User: The target is the condensin-1 complex subunit CAP-D2-like protein from Mesangiospermae: MPILVQLMASSSATDVENTILLLMRCRQFQIDGSEACLRKMLPLVFSQDKSIYEAVENAFITIYVRKNPEETAKNLSNLAIDSNIGDLASLEFLIGALMSKGDLTSSTVCNL

The starting minibinder is: SNFEEEFEEEVKGADEEEAEELLEDVMELQERVKNSGSDNREIFEAYTKTLIRVLKKRLEELSS

In silico complex, binder last:
Amino acid sequence: MPILVQLMASSSATDVENTILLLMRCRQFQIDGSEACLRKMLPLVFSQDKSIYEAVENAFITIYVRKNPEETAKNLSNLAIDSNIGDLASLEFLIGALMSKGDLTSSTVCNL
Amino acid sequence: SNFEEEFEEEVKGADEEEAEELLEDVMELQERVKNSGSDNREIFEAYTKTLIRVLKKRLEELSS
């Protein structure tokens, strides 16, 4: 998976977006080699390219947000455990944005 | 680790509906990649082709 980590940092917005979409499809089935690439994706939440931001948000929902709020909280807690300060800032931003849109409930956040 | 083998193992847990939905999504991604004009298109095509092959195989197993 090192090539995907490299492509996540590409100057080509198209390559970054394709990498995010591919990662989303791989991670739905929990392929183990993808975790480093997932963590590389998080800072892209601050991208000025709307297509990149939207791909990150959609991948985040697809991978971590489940119908069961307790399962969602477990997924987000596991992501936060090994996060550095920058990853936590990205995670906090995404949680806030998803709550504003109704994709993430306050009961999920309370379980964090 | 071998990407194809890892994906085959994980897909064994999917039912027919889950596998069909994912196949449709990956085929859509493959078309996006083909139309992207990216210099790295071949890398993405290789990954999506592998995913499609595994999913089609799993769906044939589930339909018997």

All structures and binding outcomes here are computed rather than measured.

The first trial is I43Q. The binder's Ile43, in helix 3, rests against the target's Ile3. Does the change compromise recognition of the target?

Model: Yes, predicted recognition is compromised. Gln43 still reaches Ile3, but elsewhere the binder's Phe3 loses the target's Ile31, and its Phe7 loses the target's Phe29. A polar amide is probably a poorer partner for Ile3's hydrocarbon side chain. The starting design remains the template, the best so far on which each change is made.

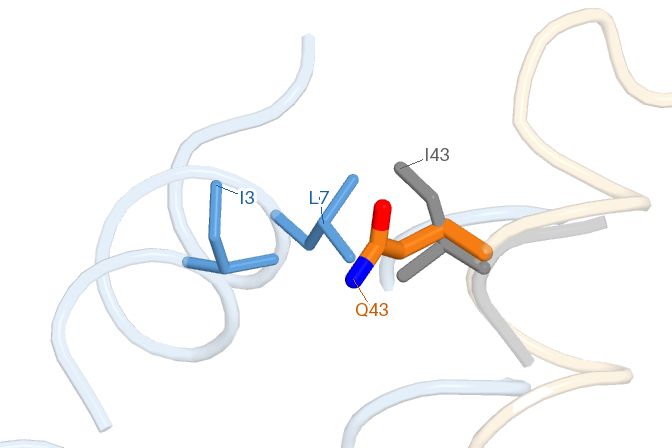
I43Q beside the target's Ile3 and Leu7, with the old side chain in gray, the new one in orange and target residues in blue. In every panel, a dashed line is a polar contact in that particular model; the text counts only contacts that most of the models share.

User: I43F puts an aromatic ring in place of that same isoleucine next to the target's Ile3. Is this variant better, worse or the same as the template for binding?

Model: Far worse, by prediction, with no reliable placement on the target. Taken with the glutamine result, this suggests the site needs the right shape as well as a nonpolar surface, and a rigid ring may be too bulky.

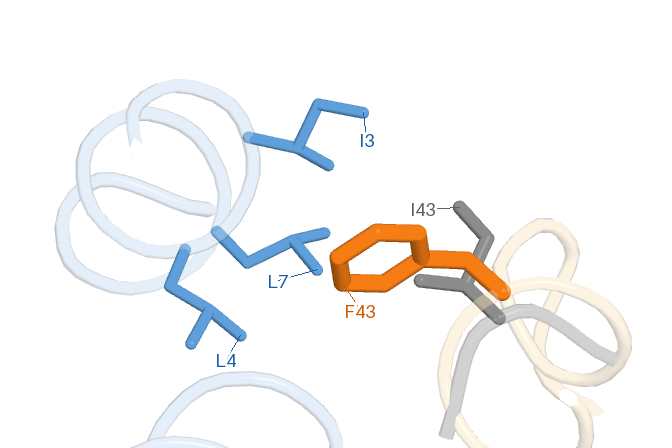
I43F with the target's Ile3, Leu4 and Leu7.

User: The binder's Leu51, also in helix 3, only grazes the target's Leu22 and Cys26. What does L51Q do to affinity?

Model: It reduces predicted affinity. Gln51 brushes the same residues and the target's Arg25, while the binder's Phe7 loses its contact with the target's Phe29. Such faint contacts explain little, though leucine may help support the neighboring nonpolar side chains.

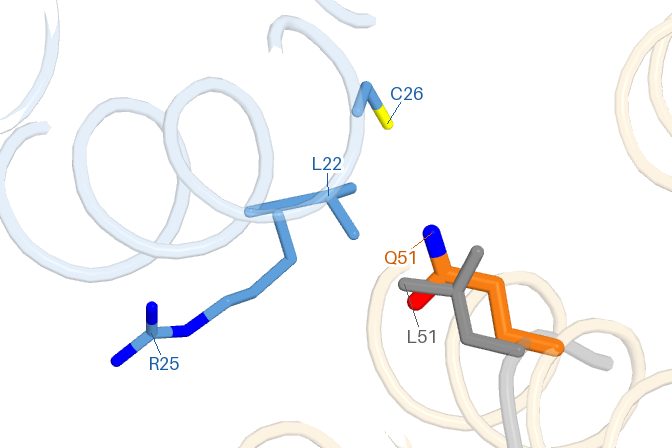
L51Q near the target's Leu22, Arg25 and Cys26.

User: The binder's Phe44, in helix 3, lies against the target's Leu7, Asp15, Asn18 and Thr19. Does F44N compromise recognition?

Model: Yes, severely in the prediction, which finds no dependable binding arrangement. Asparagine is much smaller and more polar, so it probably cannot fill the space that the ring occupies among those residues.

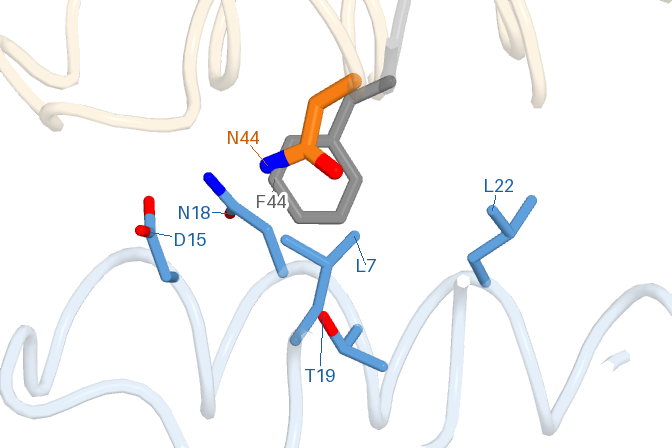
F44N among the target's Leu7, Asp15, Asn18, Thr19 and Leu22.

User: In helix 2, the binder's Leu29 sits against the target's Leu21 and Leu22. Is L29A better, worse or the same as the template?

Model: It is predicted to be much worse, and its position on the target becomes uncertain. Alanine suits a helix, but its methyl group is likely too short to reach the target's leucines and shield them from water.

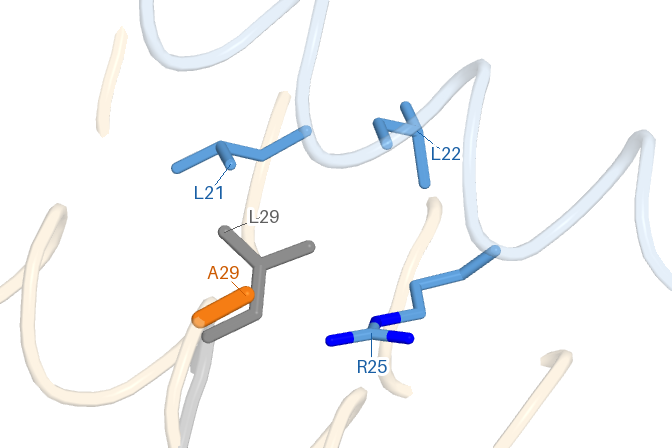
L29A overlaid on the template's pose, with the target's Leu21, Leu22 and Arg25.

User: The binder's Ala19, in helix 2, makes no consistent contact with the target. What does A19L do to affinity?

Model: It raises predicted affinity. Leu19 reaches the target's Phe29, although the binder's Val26 loses contact with the target's Arg25. The longer nonpolar side chain probably helps by covering more of the Phe29 ring. A19L is carried into the template.

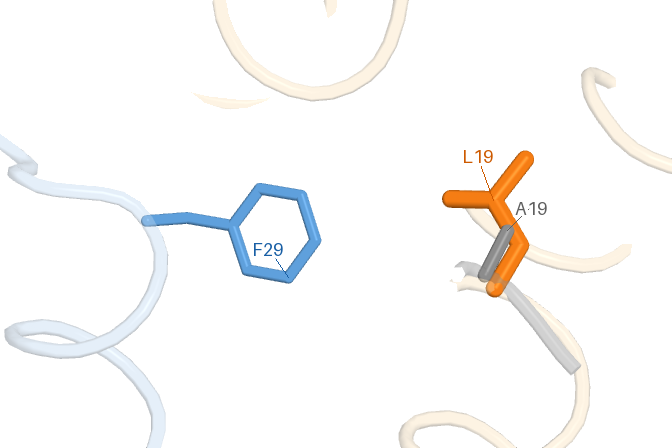
A19L next to the target's Phe29.

User: Next is R32Q/F44L. The binder's Arg32, in helix 2, forms a salt bridge with the target's Glu17, hydrogen-bonds to Asn18 and leans on Leu21. The binder's Phe44 covers the target's Leu7, Asp15, Asn18 and Thr19. Does the pair compromise recognition?

Model: Yes, predicted recognition falls sharply, and no trustworthy complex emerges. Glutamine cannot supply the charge for the salt bridge, and leucine lacks the broad face of phenylalanine. Either could matter, and this trial cannot separate them.

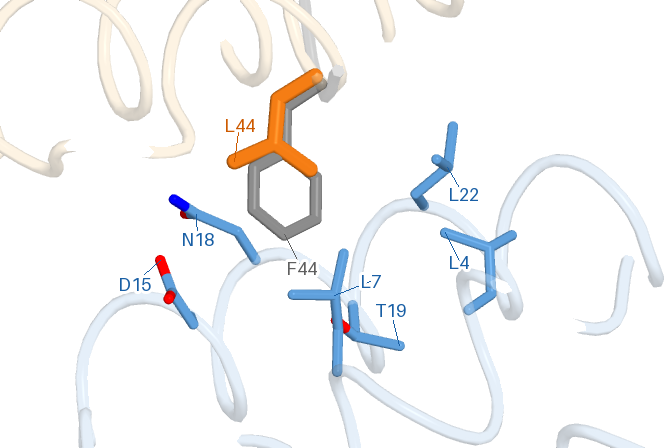
F44L from the paired variant, overlaid on the template's pose, with the target's Leu4, Leu7, Asp15, Asn18, Thr19 and Leu22.

User: R32S changes only that arginine, the partner of the target's Glu17, Asn18 and Leu21. Is it better, worse or the same as the template?

Model: Far worse in the model, with no convincing docked position. So this position matters even with the binder's Phe44 intact. Serine is short and uncharged, and presumably gives up both the pairing with Glu17 and the long stem that lies against Leu21.

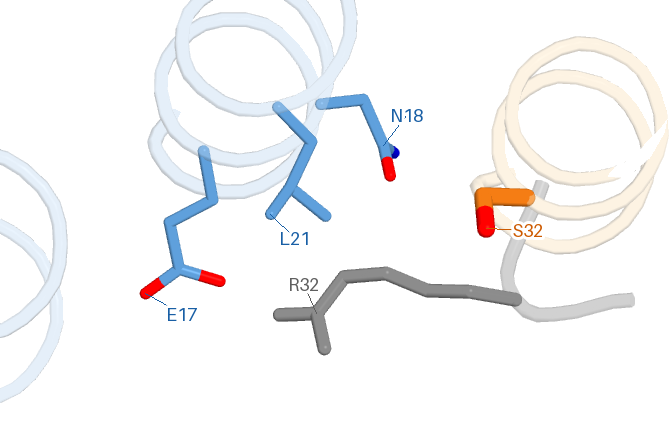
R32S with the target's Glu17, Asn18 and Leu21.

User: The binder's Asn40, in the loop before helix 3, touches the target's Leu7 and Asp15 and hydrogen-bonds to the latter. What does N40L do to affinity?

Model: It greatly reduces expected affinity, and the binder cannot be placed with confidence. Leucine is similar in size and might suit Leu7, but its side chain cannot donate a hydrogen bond. It probably leaves the charged Asp15 facing a greasy group, and it may also disturb the loop's shape.

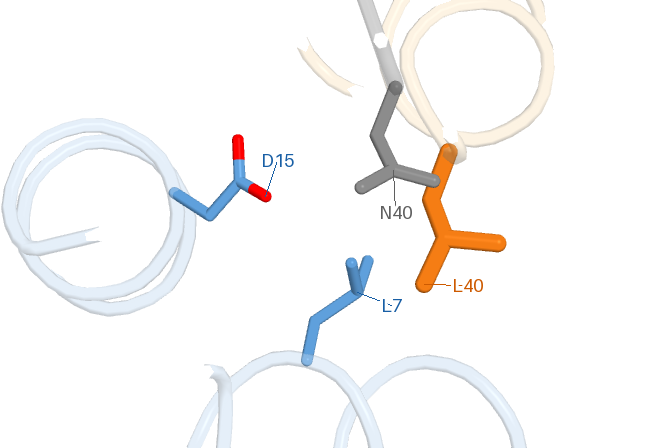
N40L beside the target's Leu7 and Asp15.

User: E6S/G13R makes two changes in helix 1. The binder's Glu6 touches the target's Ile31 and Asp32 and hydrogen-bonds to the Asp32 backbone, with its negative charge close to that aspartate's. The binder's Gly13 has no regular contact. Does this pair compromise recognition?

Model: No, predicted recognition improves. Ser6 gives up Ile31 but keeps the contact and backbone hydrogen bond with Asp32, and the binder's Glu10 now also meets the target's Gln30. Arg13 makes no lasting contact. Serine may relieve charge repulsion, and replacing glycine may steady the helix, but neither change is tested alone. Both enter the template.

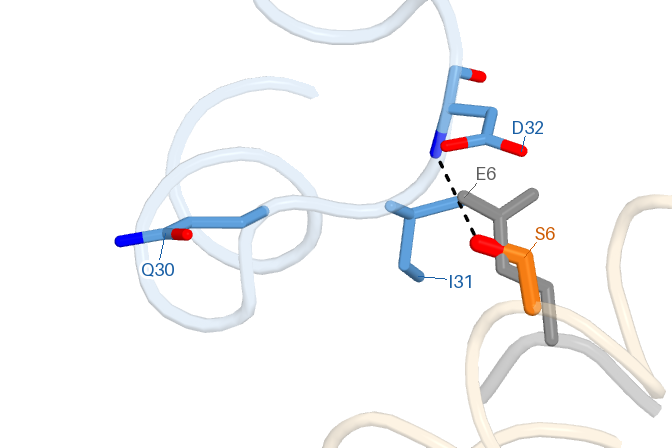
E6S near the target's Gln30, Ile31 and Asp32.

User: The binder's own Leu22, in helix 2, rests on the target's Arg25 and Phe29. Is L22F better, worse or the same as the template?

Model: Better, according to the prediction. Phe22 keeps the same partners, while the binder's Val11 draws back from Phe29. With no new partner to explain the gain, a plausible reason is fit: an aromatic ring can lie broadly against both an arginine and another ring. The template now includes L22F.

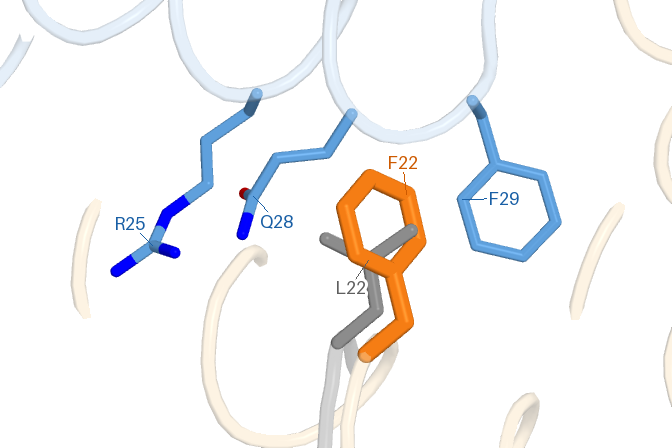
L22F with the target's Arg25, Gln28 and Phe29.

User: In this template, the binder's Leu51 lightly brushes the target's Leu22 and Ile31. What does L51Y do to affinity?

Model: It cuts predicted affinity sharply and leaves the binding arrangement unresolved. Tyrosine may crowd its neighbors or bring its hydroxyl into nonpolar surroundings. Since glutamine also does worse here, leucine seems to have a packing role that its slight contact with the target understates.

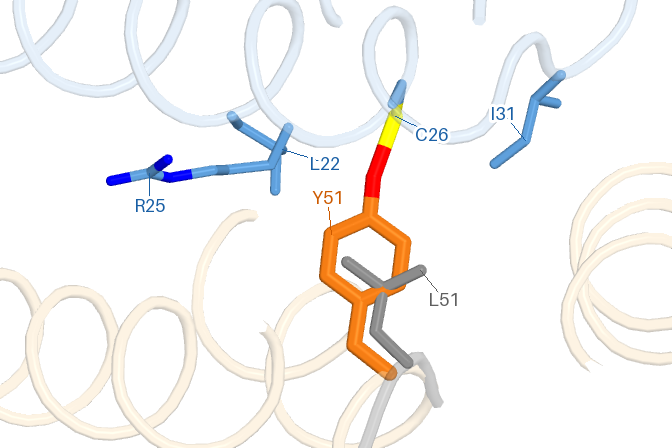
L51Y near the target's Leu22, Arg25, Cys26 and Ile31.

User: Now V11N/D25V. The binder's Val11, in helix 1, only skims the target's Phe29. The binder's Asp25, in helix 2, lies against the target's Arg25 and forms a salt bridge with it. Do these changes compromise recognition?

Model: Yes, heavily, in a prediction that yields no credible pose. Valine cannot balance the charge of Arg25, and asparagine may weaken helix 1 or its nonpolar packing. Because they come together, the loss cannot be assigned to either.

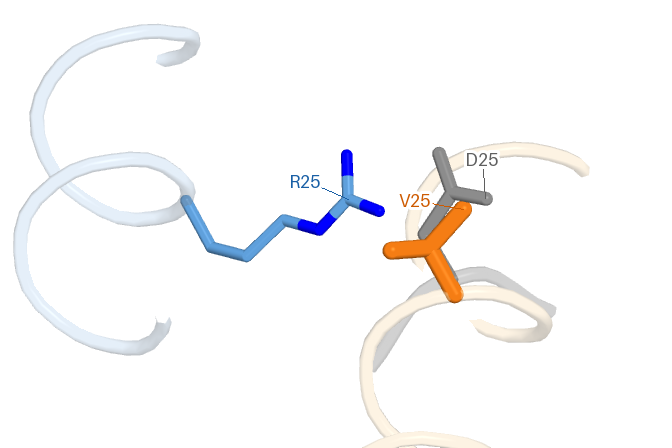
D25V from the paired variant, overlaid on the template's pose, with the target's Arg25.

User: F44R puts a positive charge where the binder's phenylalanine meets the target's Leu7, Asp15, Asn18 and Thr19. Is that better, worse or the same as the template?

Model: Much worse, as computed. Arg44 does form a salt bridge with Asp15, hydrogen-bonds to Thr19 and touches the target's Asn18 and Leu22. However, it loses Leu7, and the binder's Asn40 no longer packs against Asp15. As with asparagine here, polar groups seem unable to replace the ring's broad nonpolar surface, even when they find partners.

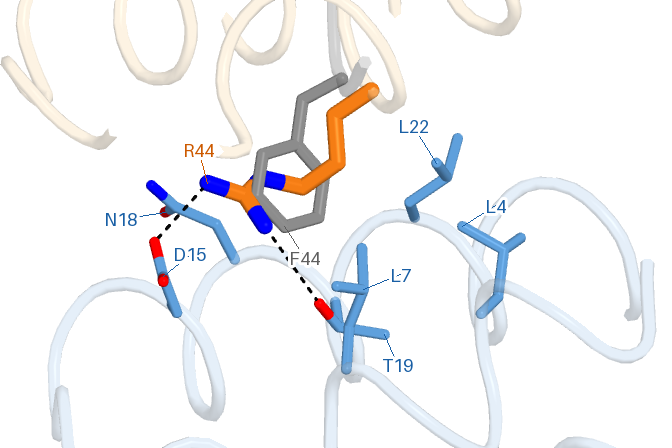
F44R among the target's Leu4, Leu7, Asp15, Asn18, Thr19 and Leu22.

User: The binder's Phe7, in helix 1, nestles against the target's Phe29 and Ile31. What does F7H do to affinity?

Model: It lowers predicted affinity a great deal. His7 has no stable hold on the target. The binder's Phe3 also loses the target's Cys26 and Ile31, and its Ser6 loses the hydrogen bond to the target's Asp32. The binder's Phe22 picks up Cys26 and Ile31, and its Val33 meets the target's Asn18, but these do not compensate. The smaller, more polar ring likely fails to anchor helix 1.

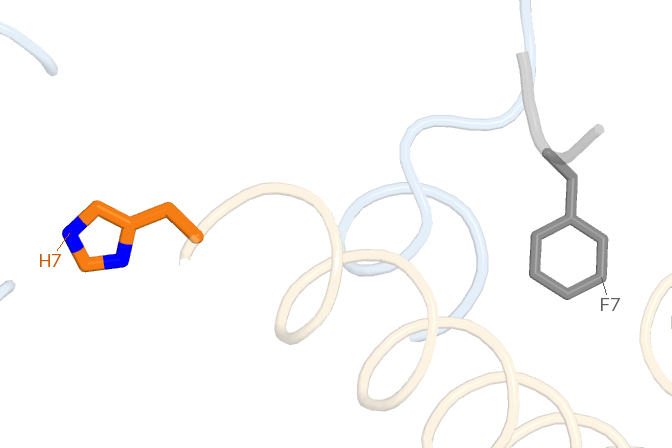
F7H with the earlier binder overlaid on the variant's pose, and no target residue near enough to draw.

User: The binder's Ser38, in the loop between helices 2 and 3, hydrogen-bonds to the target's Asp15. Does S38H compromise recognition?

Model: Yes, predicted recognition suffers badly. His38 touches and hydrogen-bonds to the target's Thr14 instead of Asp15. The small hydroxyl is apparently well placed for the aspartate, and a bond from a larger side chain to the neighboring residue is no substitute.

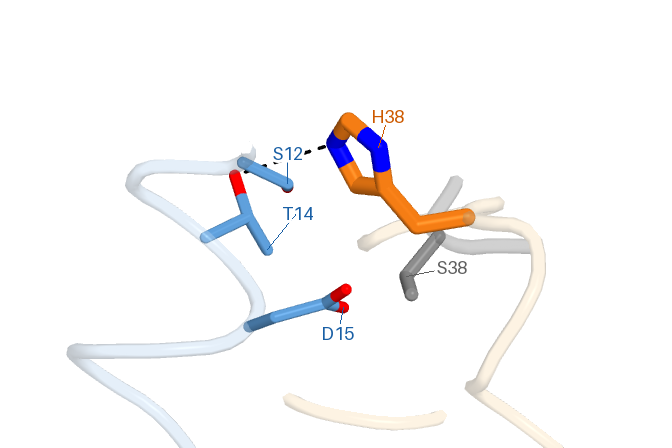
S38H near the target's Ser12, Thr14 and Asp15.

User: F22L/L29K changes two residues in helix 2. The binder's Phe22 lies on the target's Arg25 and Phe29, and its Leu29 on the target's Leu21 and Leu22. Is this variant better, worse or the same as the template?

Model: It is predicted to be far worse, with no well-defined pose. F22L alone simply restores the previous template, which does dock in the model, so L29K is the likely cause of the lost pose. Lysine brings a charge to a pair of leucines. Together with L29A, this suggests the position needs both bulk and nonpolar character.

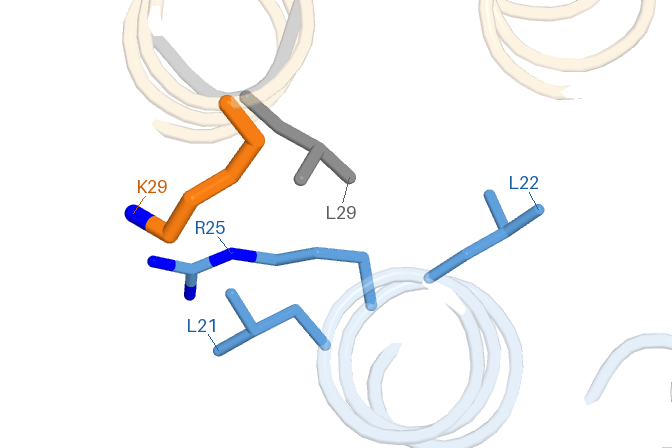
L29K from the paired variant, overlaid on the template's pose, with the target's Leu21, Leu22 and Arg25.

User: S38K swaps the binder's serine, which hydrogen-bonds to the target's Asp15, for a positively charged lysine. What does it do to affinity?

Model: It strongly reduces computed affinity. Lys38 finds no steady partner on the target, and the binder shifts position. An opposite charge does not guarantee a salt bridge. Like histidine, lysine is probably too long for the spacing between this loop and Asp15.

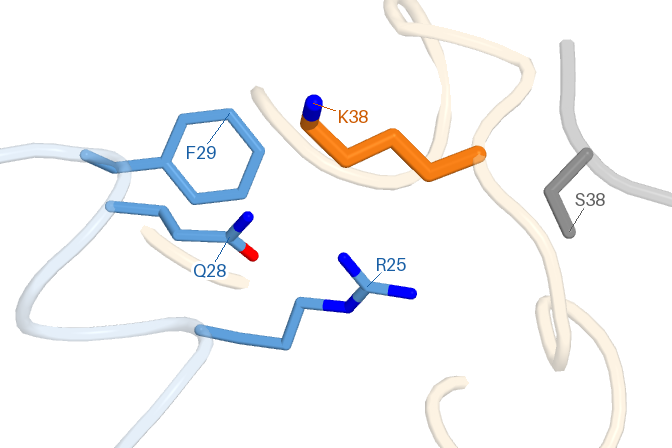
S38K with the earlier binder overlaid on the variant's pose, showing the target's Arg25, Gln28 and Phe29.

User: Which design is best overall?

Model: The one carrying E6S/G13R/A19L/L22F. It is predicted to bind far better than the starting design, and its interface is modelled with confidence.

Its sequence is: SNFEESFEEEVKRADEEELEEFLEDVMELQERVKNSGSDNREIFEAYTKTLIRVLKKRLEELSS

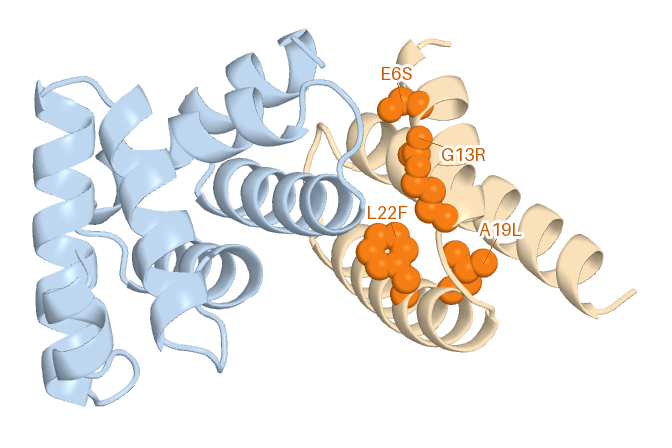
The whole final complex, with the target in pale blue, the binder in pale orange and the side chains that differ from the start as orange spheres.

User: What does this target want from a binder?

Model: The predictions favor generous nonpolar cover around the target's Phe29 and Ile31. The binder's Phe7 touches both, Leu19 adds to the cover of Phe29, and Phe22 spans Phe29 and the target's Arg25. A small neutral Ser6 beside the target's Asp32 is favored too, though only tested together with Arg13.

Elsewhere they favor closely fitted nonpolar side chains on the binder: Leu29 against the target's Leu21 and Leu22, Ile43 against Ile3 and Leu7, Phe44 between Leu7, Asp15, Asn18 and Thr19, and Leu51 in a supporting role. The binder's Phe3 and Tyr47 also make nonpolar contacts, but are untested.

The target's charged residues call for partners of the right length: the binder's short, polar Ser38 and Asn40 for Asp15, and its long, positive Arg32 for Glu17. The binder's Asp25 pairs with the target's Arg25, although its contribution is not isolated.

The predictions argue against making the nonpolar anchors smaller or polar, putting aromatic rings at binder positions 43 and 51, lengthening position 38, or stripping the polar group from position 40. They do not favor a new salt bridge or hydrogen bond that comes at the cost of a well-fitted contact.